User: The target is a HEPN AbiU2-like domain-containing protein from Alteromonadales.

Target sequence: MNHNTMTLIGIQQIILDECLRALFYTRKYQTLDKTDFNKTCNACFTKTLIIQWCQIFGSRKEQVHWSKLQLPTGYPKFGQEIILSSNGLSAAEWKSYHNKMTTIRNKFFAHFDLDQLRGNIPCFEPALSVLLAYRQYLIDIIEHSNKQGQMVNRNFFDNDVLIEKIKEELAW

Starting nanobody, numbered sequentially along the chain: QVQLVESGGGLVQAEGSLRLSCLVSGDIFRYGLMGWYRQAPGKQREFVARILSPRVTLYADSVRGRFTISKDNSKKTLYLQMGSLQPEDTAVYYCRLLGLDTYWGQGTQVTVSS

Modelled complex:
Amino acid sequence: MNHNTMTLIGIQQIILDECLRALFYTRKYQTLDKTDFNKTCNACFTKTLIIQWCQIFGSRKEQVHWSKLQLPTGYPKFGQEIILSSNGLSAAEWKSYHNKMTTIRNKFFAHFDLDQLRGNIPCFEPALSVLLAYRQYLIDIIEHSNKQGQMVNRNFFDNDVLIEKIKEELAW
Amino acid sequence: QVQLVESGGGLVQAEGSLRLSCLVSGDIFRYGLMGWYRQAPGKQREFVARILSPRVTLYADSVRGRFTISKDNSKKTLYLQMGSLQPEDTAVYYCRLLGLDTYWGQGTQVTVSS
């Protein structure tokens, strides 16, 4: 893999890890008392989750979109087949879900209040499934490069290790 | 409510074949990352195979070319076809599904005799 590809993977790793953390944080704050503080925290984490998810999986115009990843011949490809396999959705269901996520992201840029979007926020299970599949894909292609003799410094935890660390953070 | 139940293990002679199955209860099957792991006595649990899609599968070097992972969505079942089995493949084999939580099966024993 070339230097530009490794730089992109590093940026994507940071965004994926922050997005994953925000996703689990929204789940935690949904279970807490509905104080103004807890509602505000949940709104912030929901915005972060959707914005960062869309940086990777939203519009192909995003600078760090998964489709910007360029790999040599012989590397497995990430694409719609993996996306649909990861979430069990049909292509039409995925298109609808994807449109909902990007529409909400675009409304955040128009200074839209998250409370006004209540009831239109999709469930995040498909977003989580795609995130974990892509994150595992990145781990797997780094390991493939290392087996080809390219020493690639991997700076992120395996999915289950990261999830357990996030859950430990929420136990306070 | 989510259960992963492995089956298909047993005793087999070297160069033999086995097919492991992992039945997943519940809708989590749609959303989880699935794979096979194994643990031999006195060793750490190790990765065997992962399936990201029908065309994107990954294997540990020790099993590549001999094992095939596959998934049947209609049966909510993950498979591991194991061929050319060797004594060093002897282990308890675990199915894993990773989503919001990590789910492990109870394991199925595979014993390969010479």

Reply: All the structures and binding outcomes here are computed predictions, not measurements.

User: The first design is Y31->N + P54->V. Y31 in CDR1 rests against the target's N87 and makes a backbone hydrogen bond to S129, while P54 in CDR2 touches E81. What happens?

Reply: It is predicted to bind much more weakly, so the starting nanobody remains the reference. No reliable pose emerges. Losing the aromatic ring or the rigid proline could be responsible, but the two cannot be separated.

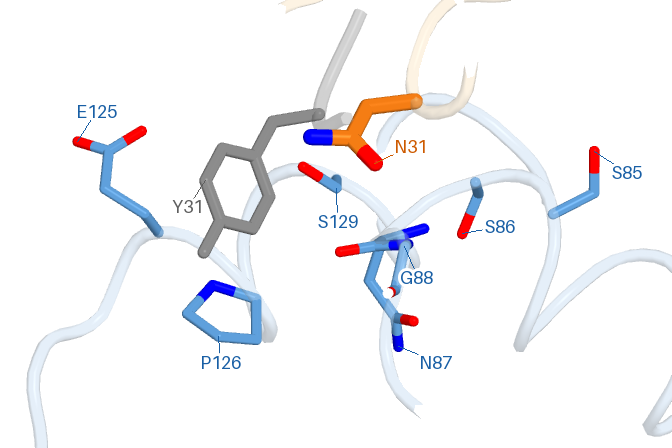
Y31->N near the target's N87 and S129, with the old side chain gray, the new one orange and target residues blue. In every panel, a dashed line is a polar contact in that particular model; some don't hold up in repeat predictions, and the text doesn't count them.

User: What about R55->V + V56->L + L100->E? In CDR2, R55 forms a salt bridge with the target's E81 and V56 touches I82. L100 in CDR3 lies against F24, R27 and L128.

Reply: The combination is computed to be unfavorable. V55 still touches E81, L56 also reaches P76, and the binder's S53 loses its hydrogen bond to E81. E100 pairs with the target's R27 but leaves L128 and approaches the negative E125, which may offset that gain.

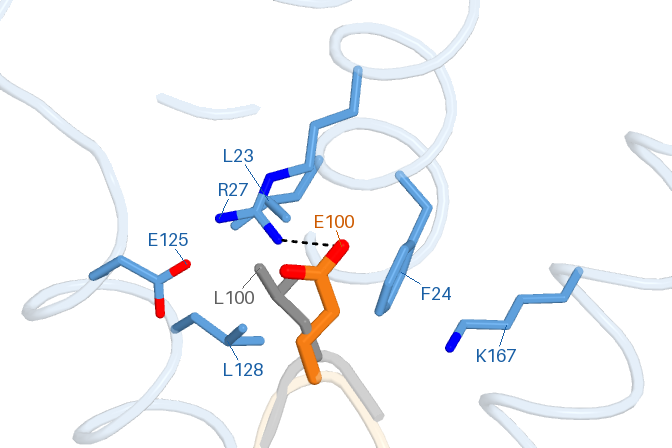
L100->E among the target's F24, R27, E125 and L128.

User: And R96->N alone? This CDR3 arginine forms a salt bridge with the target's D160.

Reply: That is predicted to destabilize the complex greatly, leaving no trustworthy pose. Asparagine is short and neutral, so the lost charge pair is the likely cause.

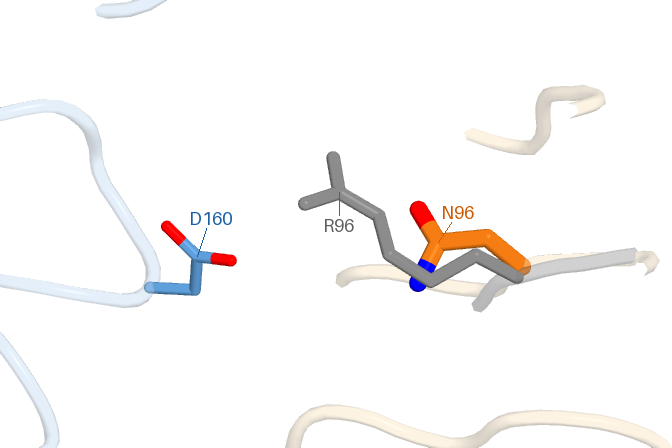
R96->N overlaid on the reference pose, beside the target's D160.

User: How does V56->E fare, at the valine touching the target's I82?

Reply: It is predicted to bind far more weakly, and its placement is uncertain. A carboxylate probably sits poorly against hydrophobic I82, with the acidic E81 nearby.

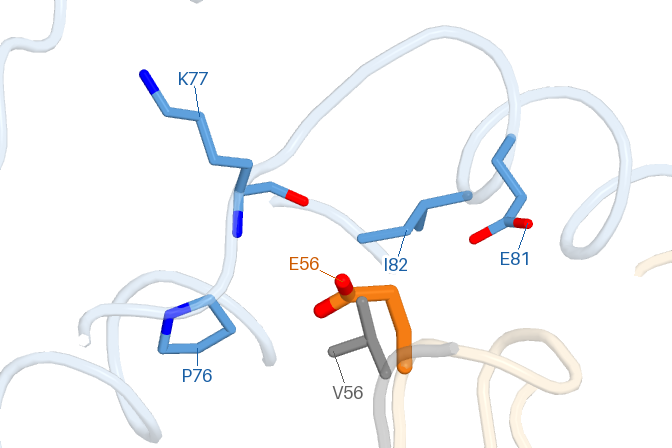
V56->E overlaid on the reference pose, near the target's P76, E81 and I82.

User: Next is R30->G + L33->F in CDR1. R30 only grazes the target's S85 through G88, while L33 sits against L132, A133 and Q136.

Reply: This pair is computed to be unfavorable. G30 grazes the same stretch, and F33 keeps A133 and Q136 but loses L132. The binder's L52 also leaves Y137, and L100 loses F24 and its backbone hydrogen bond to K167. The ring may displace neighboring loops, though glycine's flexibility could contribute.

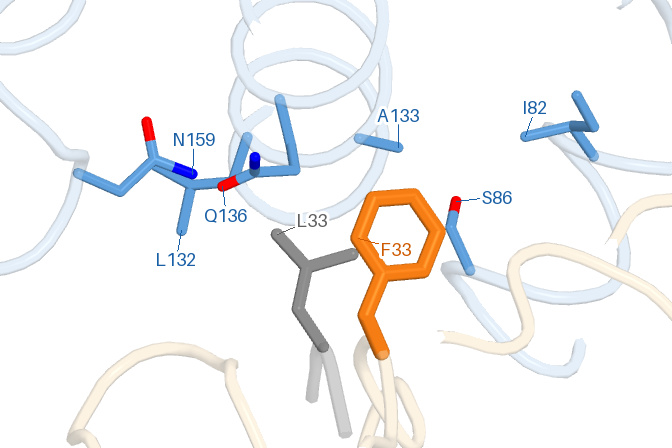
L33->F facing the target's L132, A133 and Q136.

User: What of V56->A + G99->S + D101->E? V56 touches the target's I82. In CDR3, G99 skims L132 and I163, and D101 pairs with K167.

Reply: This design is predicted to bind more tightly and becomes the reference. A56 still touches I82, S99 adds only a faint brush with L128, and E101 keeps the K167 salt bridge despite nearing the target's acidic E164. These small differences do not explain the gain or single out one change.

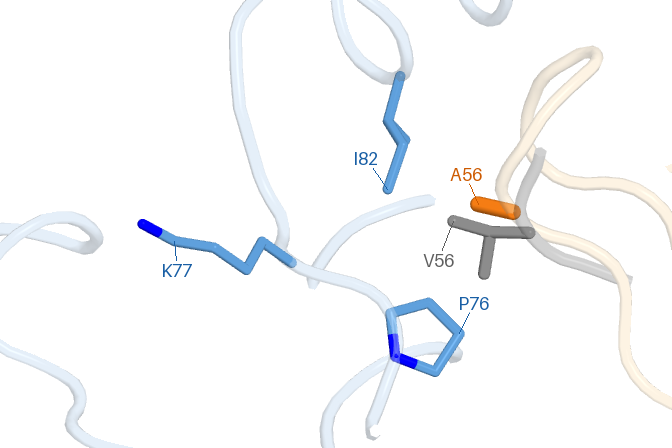
V56->A near the target's P76, K77 and I82.

User: From there, what does L52->V do? This CDR2 leucine nestles against the target's I82 and Y137.

Reply: It is predicted to destabilize the complex severely. The nanobody shifts, V52 touches A133 instead, and the binder's R50 loses its salt bridge to D140. New contacts elsewhere do not compensate. Leucine's shape and reach probably help seat the loop.

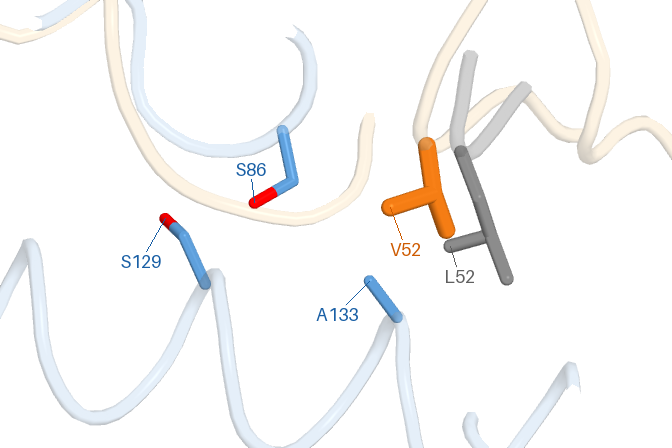
L52->V near the target's S86, S129 and A133, with the old binder overlaid on the new pose.

User: And T57->S, at a CDR2 position with no consistent target contact?

Reply: The change is computed to be strongly unfavorable. S57 just brushes the target's P76, while the binder's L33 trades L132 for Q136 and L100 loses its backbone bond to K167. Local contacts do not account for so large an effect, though threonine may support the loop's shape.

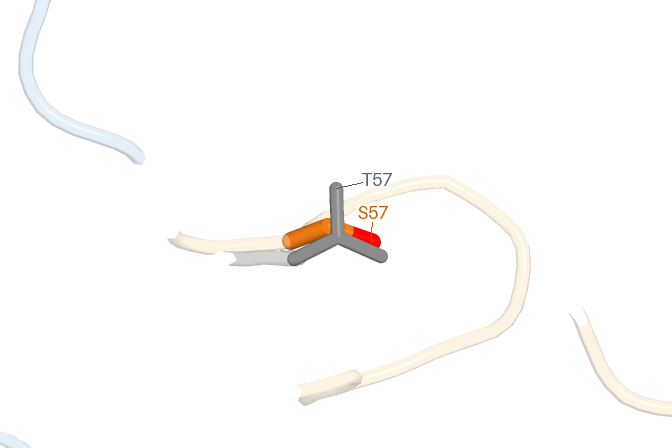
T57->S, with no target residue close enough to be drawn.

User: What about R55->T, replacing the arginine that forms a salt bridge with the target's E81?

Reply: It is predicted to stabilize the complex, and the reference now carries T55. Threonine stays against E81 and makes both side-chain and backbone hydrogen bonds to it. The binder's R30 gains a backbone bond with G88, although Y31 leaves N87. Short-range hydrogen bonding appears to suit E81 better than a long, flexible charged side chain.

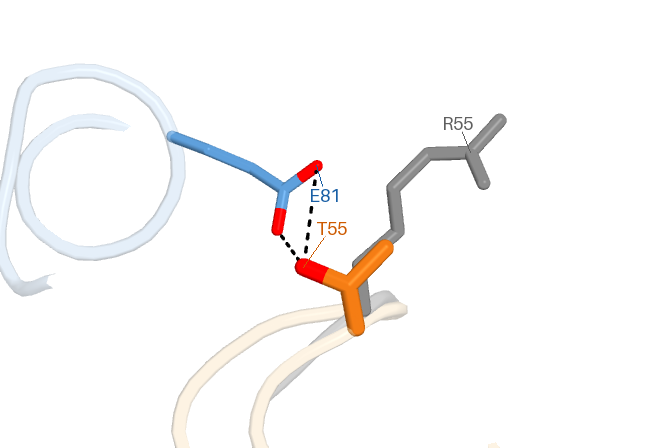
R55->T beside the target's E81.

User: Then A56->I, where alanine touches the target's I82?

Reply: Binding is predicted to be weaker. I56 reaches P76 as well as I82, but neighboring T55 loses its backbone bond to E81. The bulk probably nudges the loop, which fits the earlier result with leucine here.

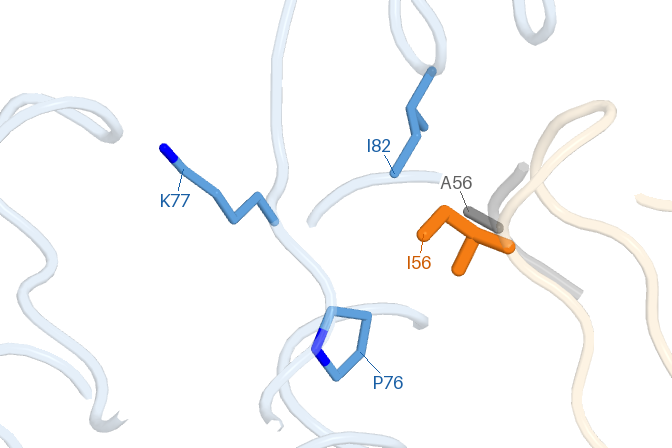
A56->I near the target's P76, K77 and I82.

User: How does E101->R do? The glutamate pairs with the target's K167.

Reply: It is computed to be highly unfavorable. R101 hardly reaches K167, and the binder's T55 loses its backbone bond to E81. Replacing an attraction with two positive charges is the likely problem.

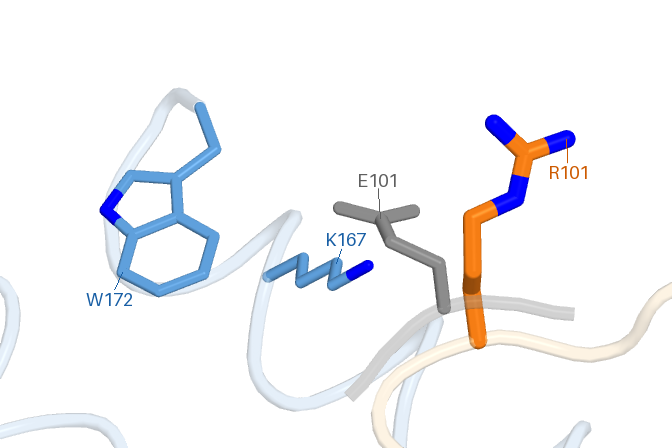
E101->R near the target's K167 and W172.

User: And R50->Q in CDR2? R50 lies along the target's Q136 and forms a salt bridge with D140.

Reply: This design is predicted to bind much more weakly. Q50 keeps the Q136 contact but not the salt bridge, and the binder's L58 also leaves D140. Touching Q136 is apparently insufficient without the positive charge.

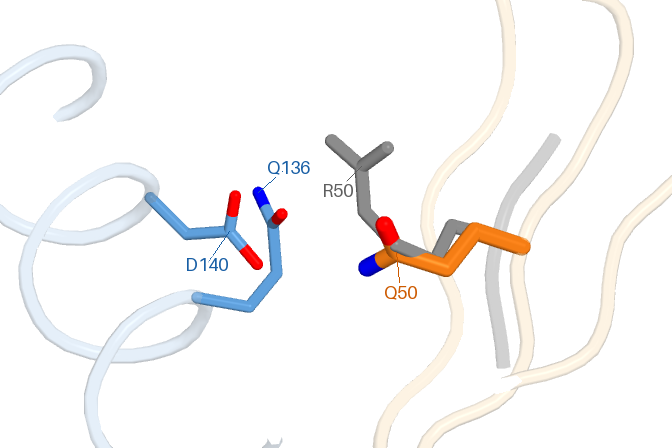
R50->Q beside the target's Q136 and D140.

User: What about R50->H + L98->Y? R50 is the partner of the target's D140, and L98 in CDR3 rests on N159 and D160.

Reply: Together they are predicted to destabilize the complex greatly, with no dependable pose. Histidine is short and mostly neutral, so it probably fails to replace arginine, as glutamine did. Tyrosine's own effect is unknown.

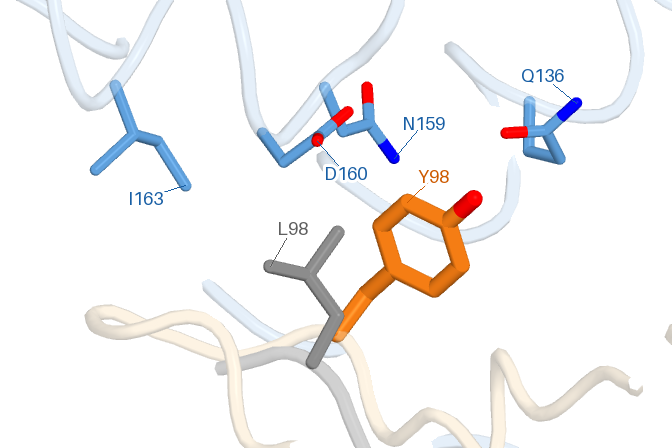
L98->Y near the target's Q136, N159, D160 and I163.

User: Next is L52->I + P54->N + L98->F. L52 contacts the target's I82, Q136 and Y137, P54 touches E81, and L98 meets N159 and D160.

Reply: The set is computed to be very unfavorable, and no clear pose forms. Isoleucine branches near the backbone, like the valine tried at 52, and may fit poorly. Losing the proline or adding a ring at 98 could also matter.

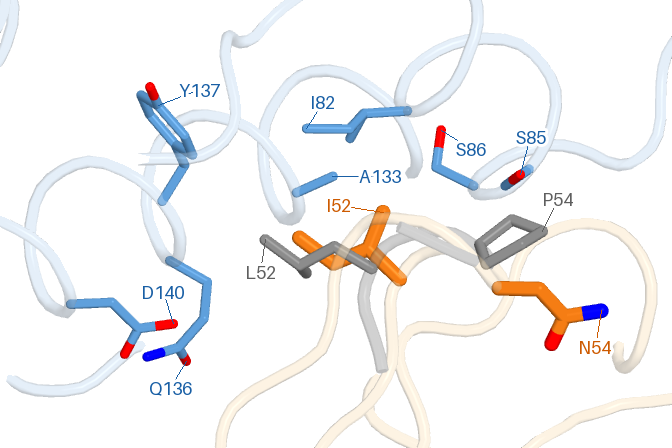
L52->I + P54->N overlaid on the reference pose, near the target's I82, Q136 and Y137.

User: And Y31->R + G32->A + S53->T? Y31 now lies against the target's E125 and P126, G32 skims S86, and S53 hydrogen bonds to E81 while touching I82.

Reply: Far weaker binding is predicted, without a credible pose. Arginine removes a flat packing surface, and the other changes add bulk close to the target. Any of them might be responsible.

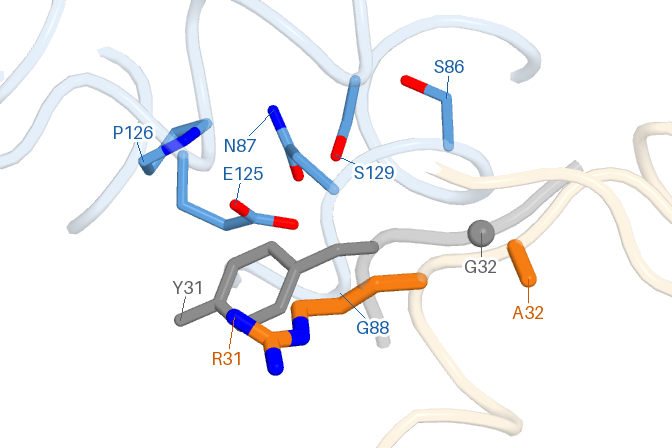
Y31->R + G32->A near the target's S86, N87, E125 and P126.

User: What about Y31->F + G32->V + L100->P? Y31 and G32 sit as before. L100 touches the target's F24 and L128, and its backbone hydrogen bonds to K167.

Reply: This is predicted to destabilize the complex sharply. The pose moves, bringing F31 to the target's G88 and V32 just within reach of S85. P100 keeps only L128, and the binder's E101 loses its salt bridge to K167. Proline may distort CDR3, though the CDR1 changes could also drive the shift.

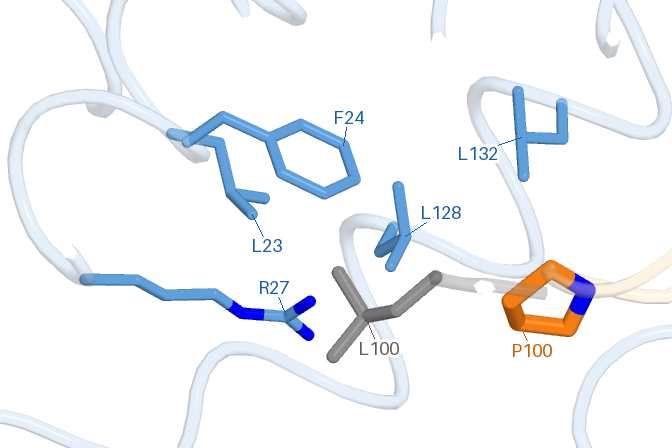
L100->P near the target's F24, L128 and L132.

User: How does L100->W + E101->D fare? L100 lies on the target's F24 and L128, and E101 pairs with K167.

Reply: It is predicted to bind more tightly and becomes the reference. W100 spreads across the target's L23, F24, R27, E125 and L128, hydrogen bonds to E125 and keeps the backbone bond to K167. D101 preserves the salt bridge. The broad indole ring plausibly covers this patch better than leucine, although neither change is tested alone.

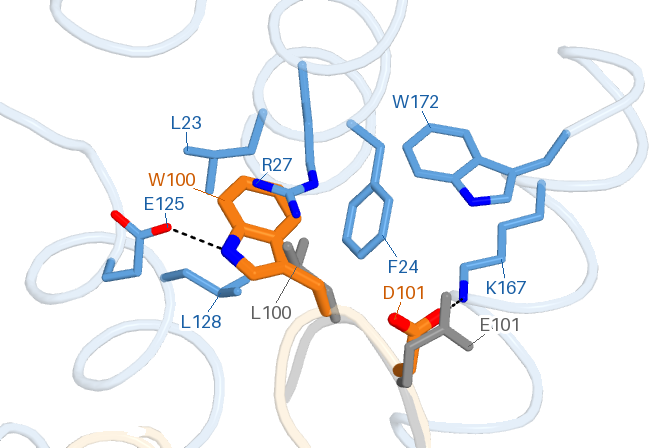
L100->W + E101->D among the target's L23, F24, R27, E125, L128 and K167.

User: Which design is best overall?

Reply: That last one, which is predicted to bind far more tightly than the start. It carries R55->T + V56->A + G99->S + L100->W, with position 101 back at aspartate.

Final sequence: QVQLVESGGGLVQAEGSLRLSCLVSGDIFRYGLMGWYRQAPGKQREFVARILSPTATLYADSVRGRFTISKDNSKKTLYLQMGSLQPEDTAVYYCRLLSWDTYWGQGTQVTVSS

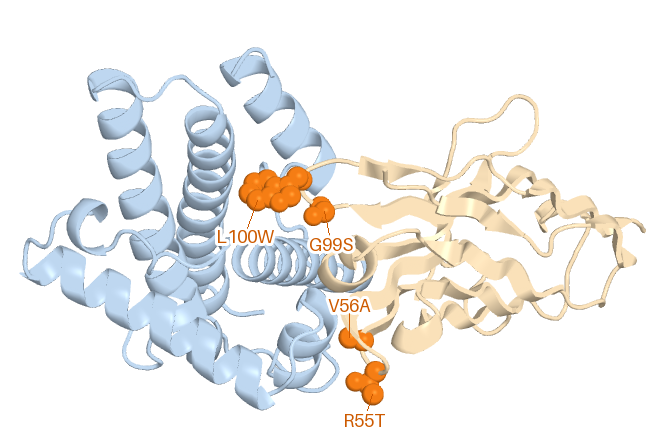
The final complex, with the target pale blue, the binder pale orange and side chains that differ from the start as orange spheres.

User: So what does this target want from a binder?

Reply: The predictions favor three charge pairs: binder R50 with target D140, R96 with D160, and an acid at 101 with K167. Around the target's E81 and I82, they favor leucine at binder position 52, hydrogen bonding from S53 and T55, and a small residue at 56. T57 is worth keeping despite making no steady contact.

On evidence from combined changes only, they also favor tryptophan at 100 for the patch around the target's F24 and L128, and retaining the binder's Y31, G32, L33, P54 and L98.

The changes to avoid are neutralizing R50 or R96, putting a positive charge at 101, shortening L52, and placing bulk or an acid at 56.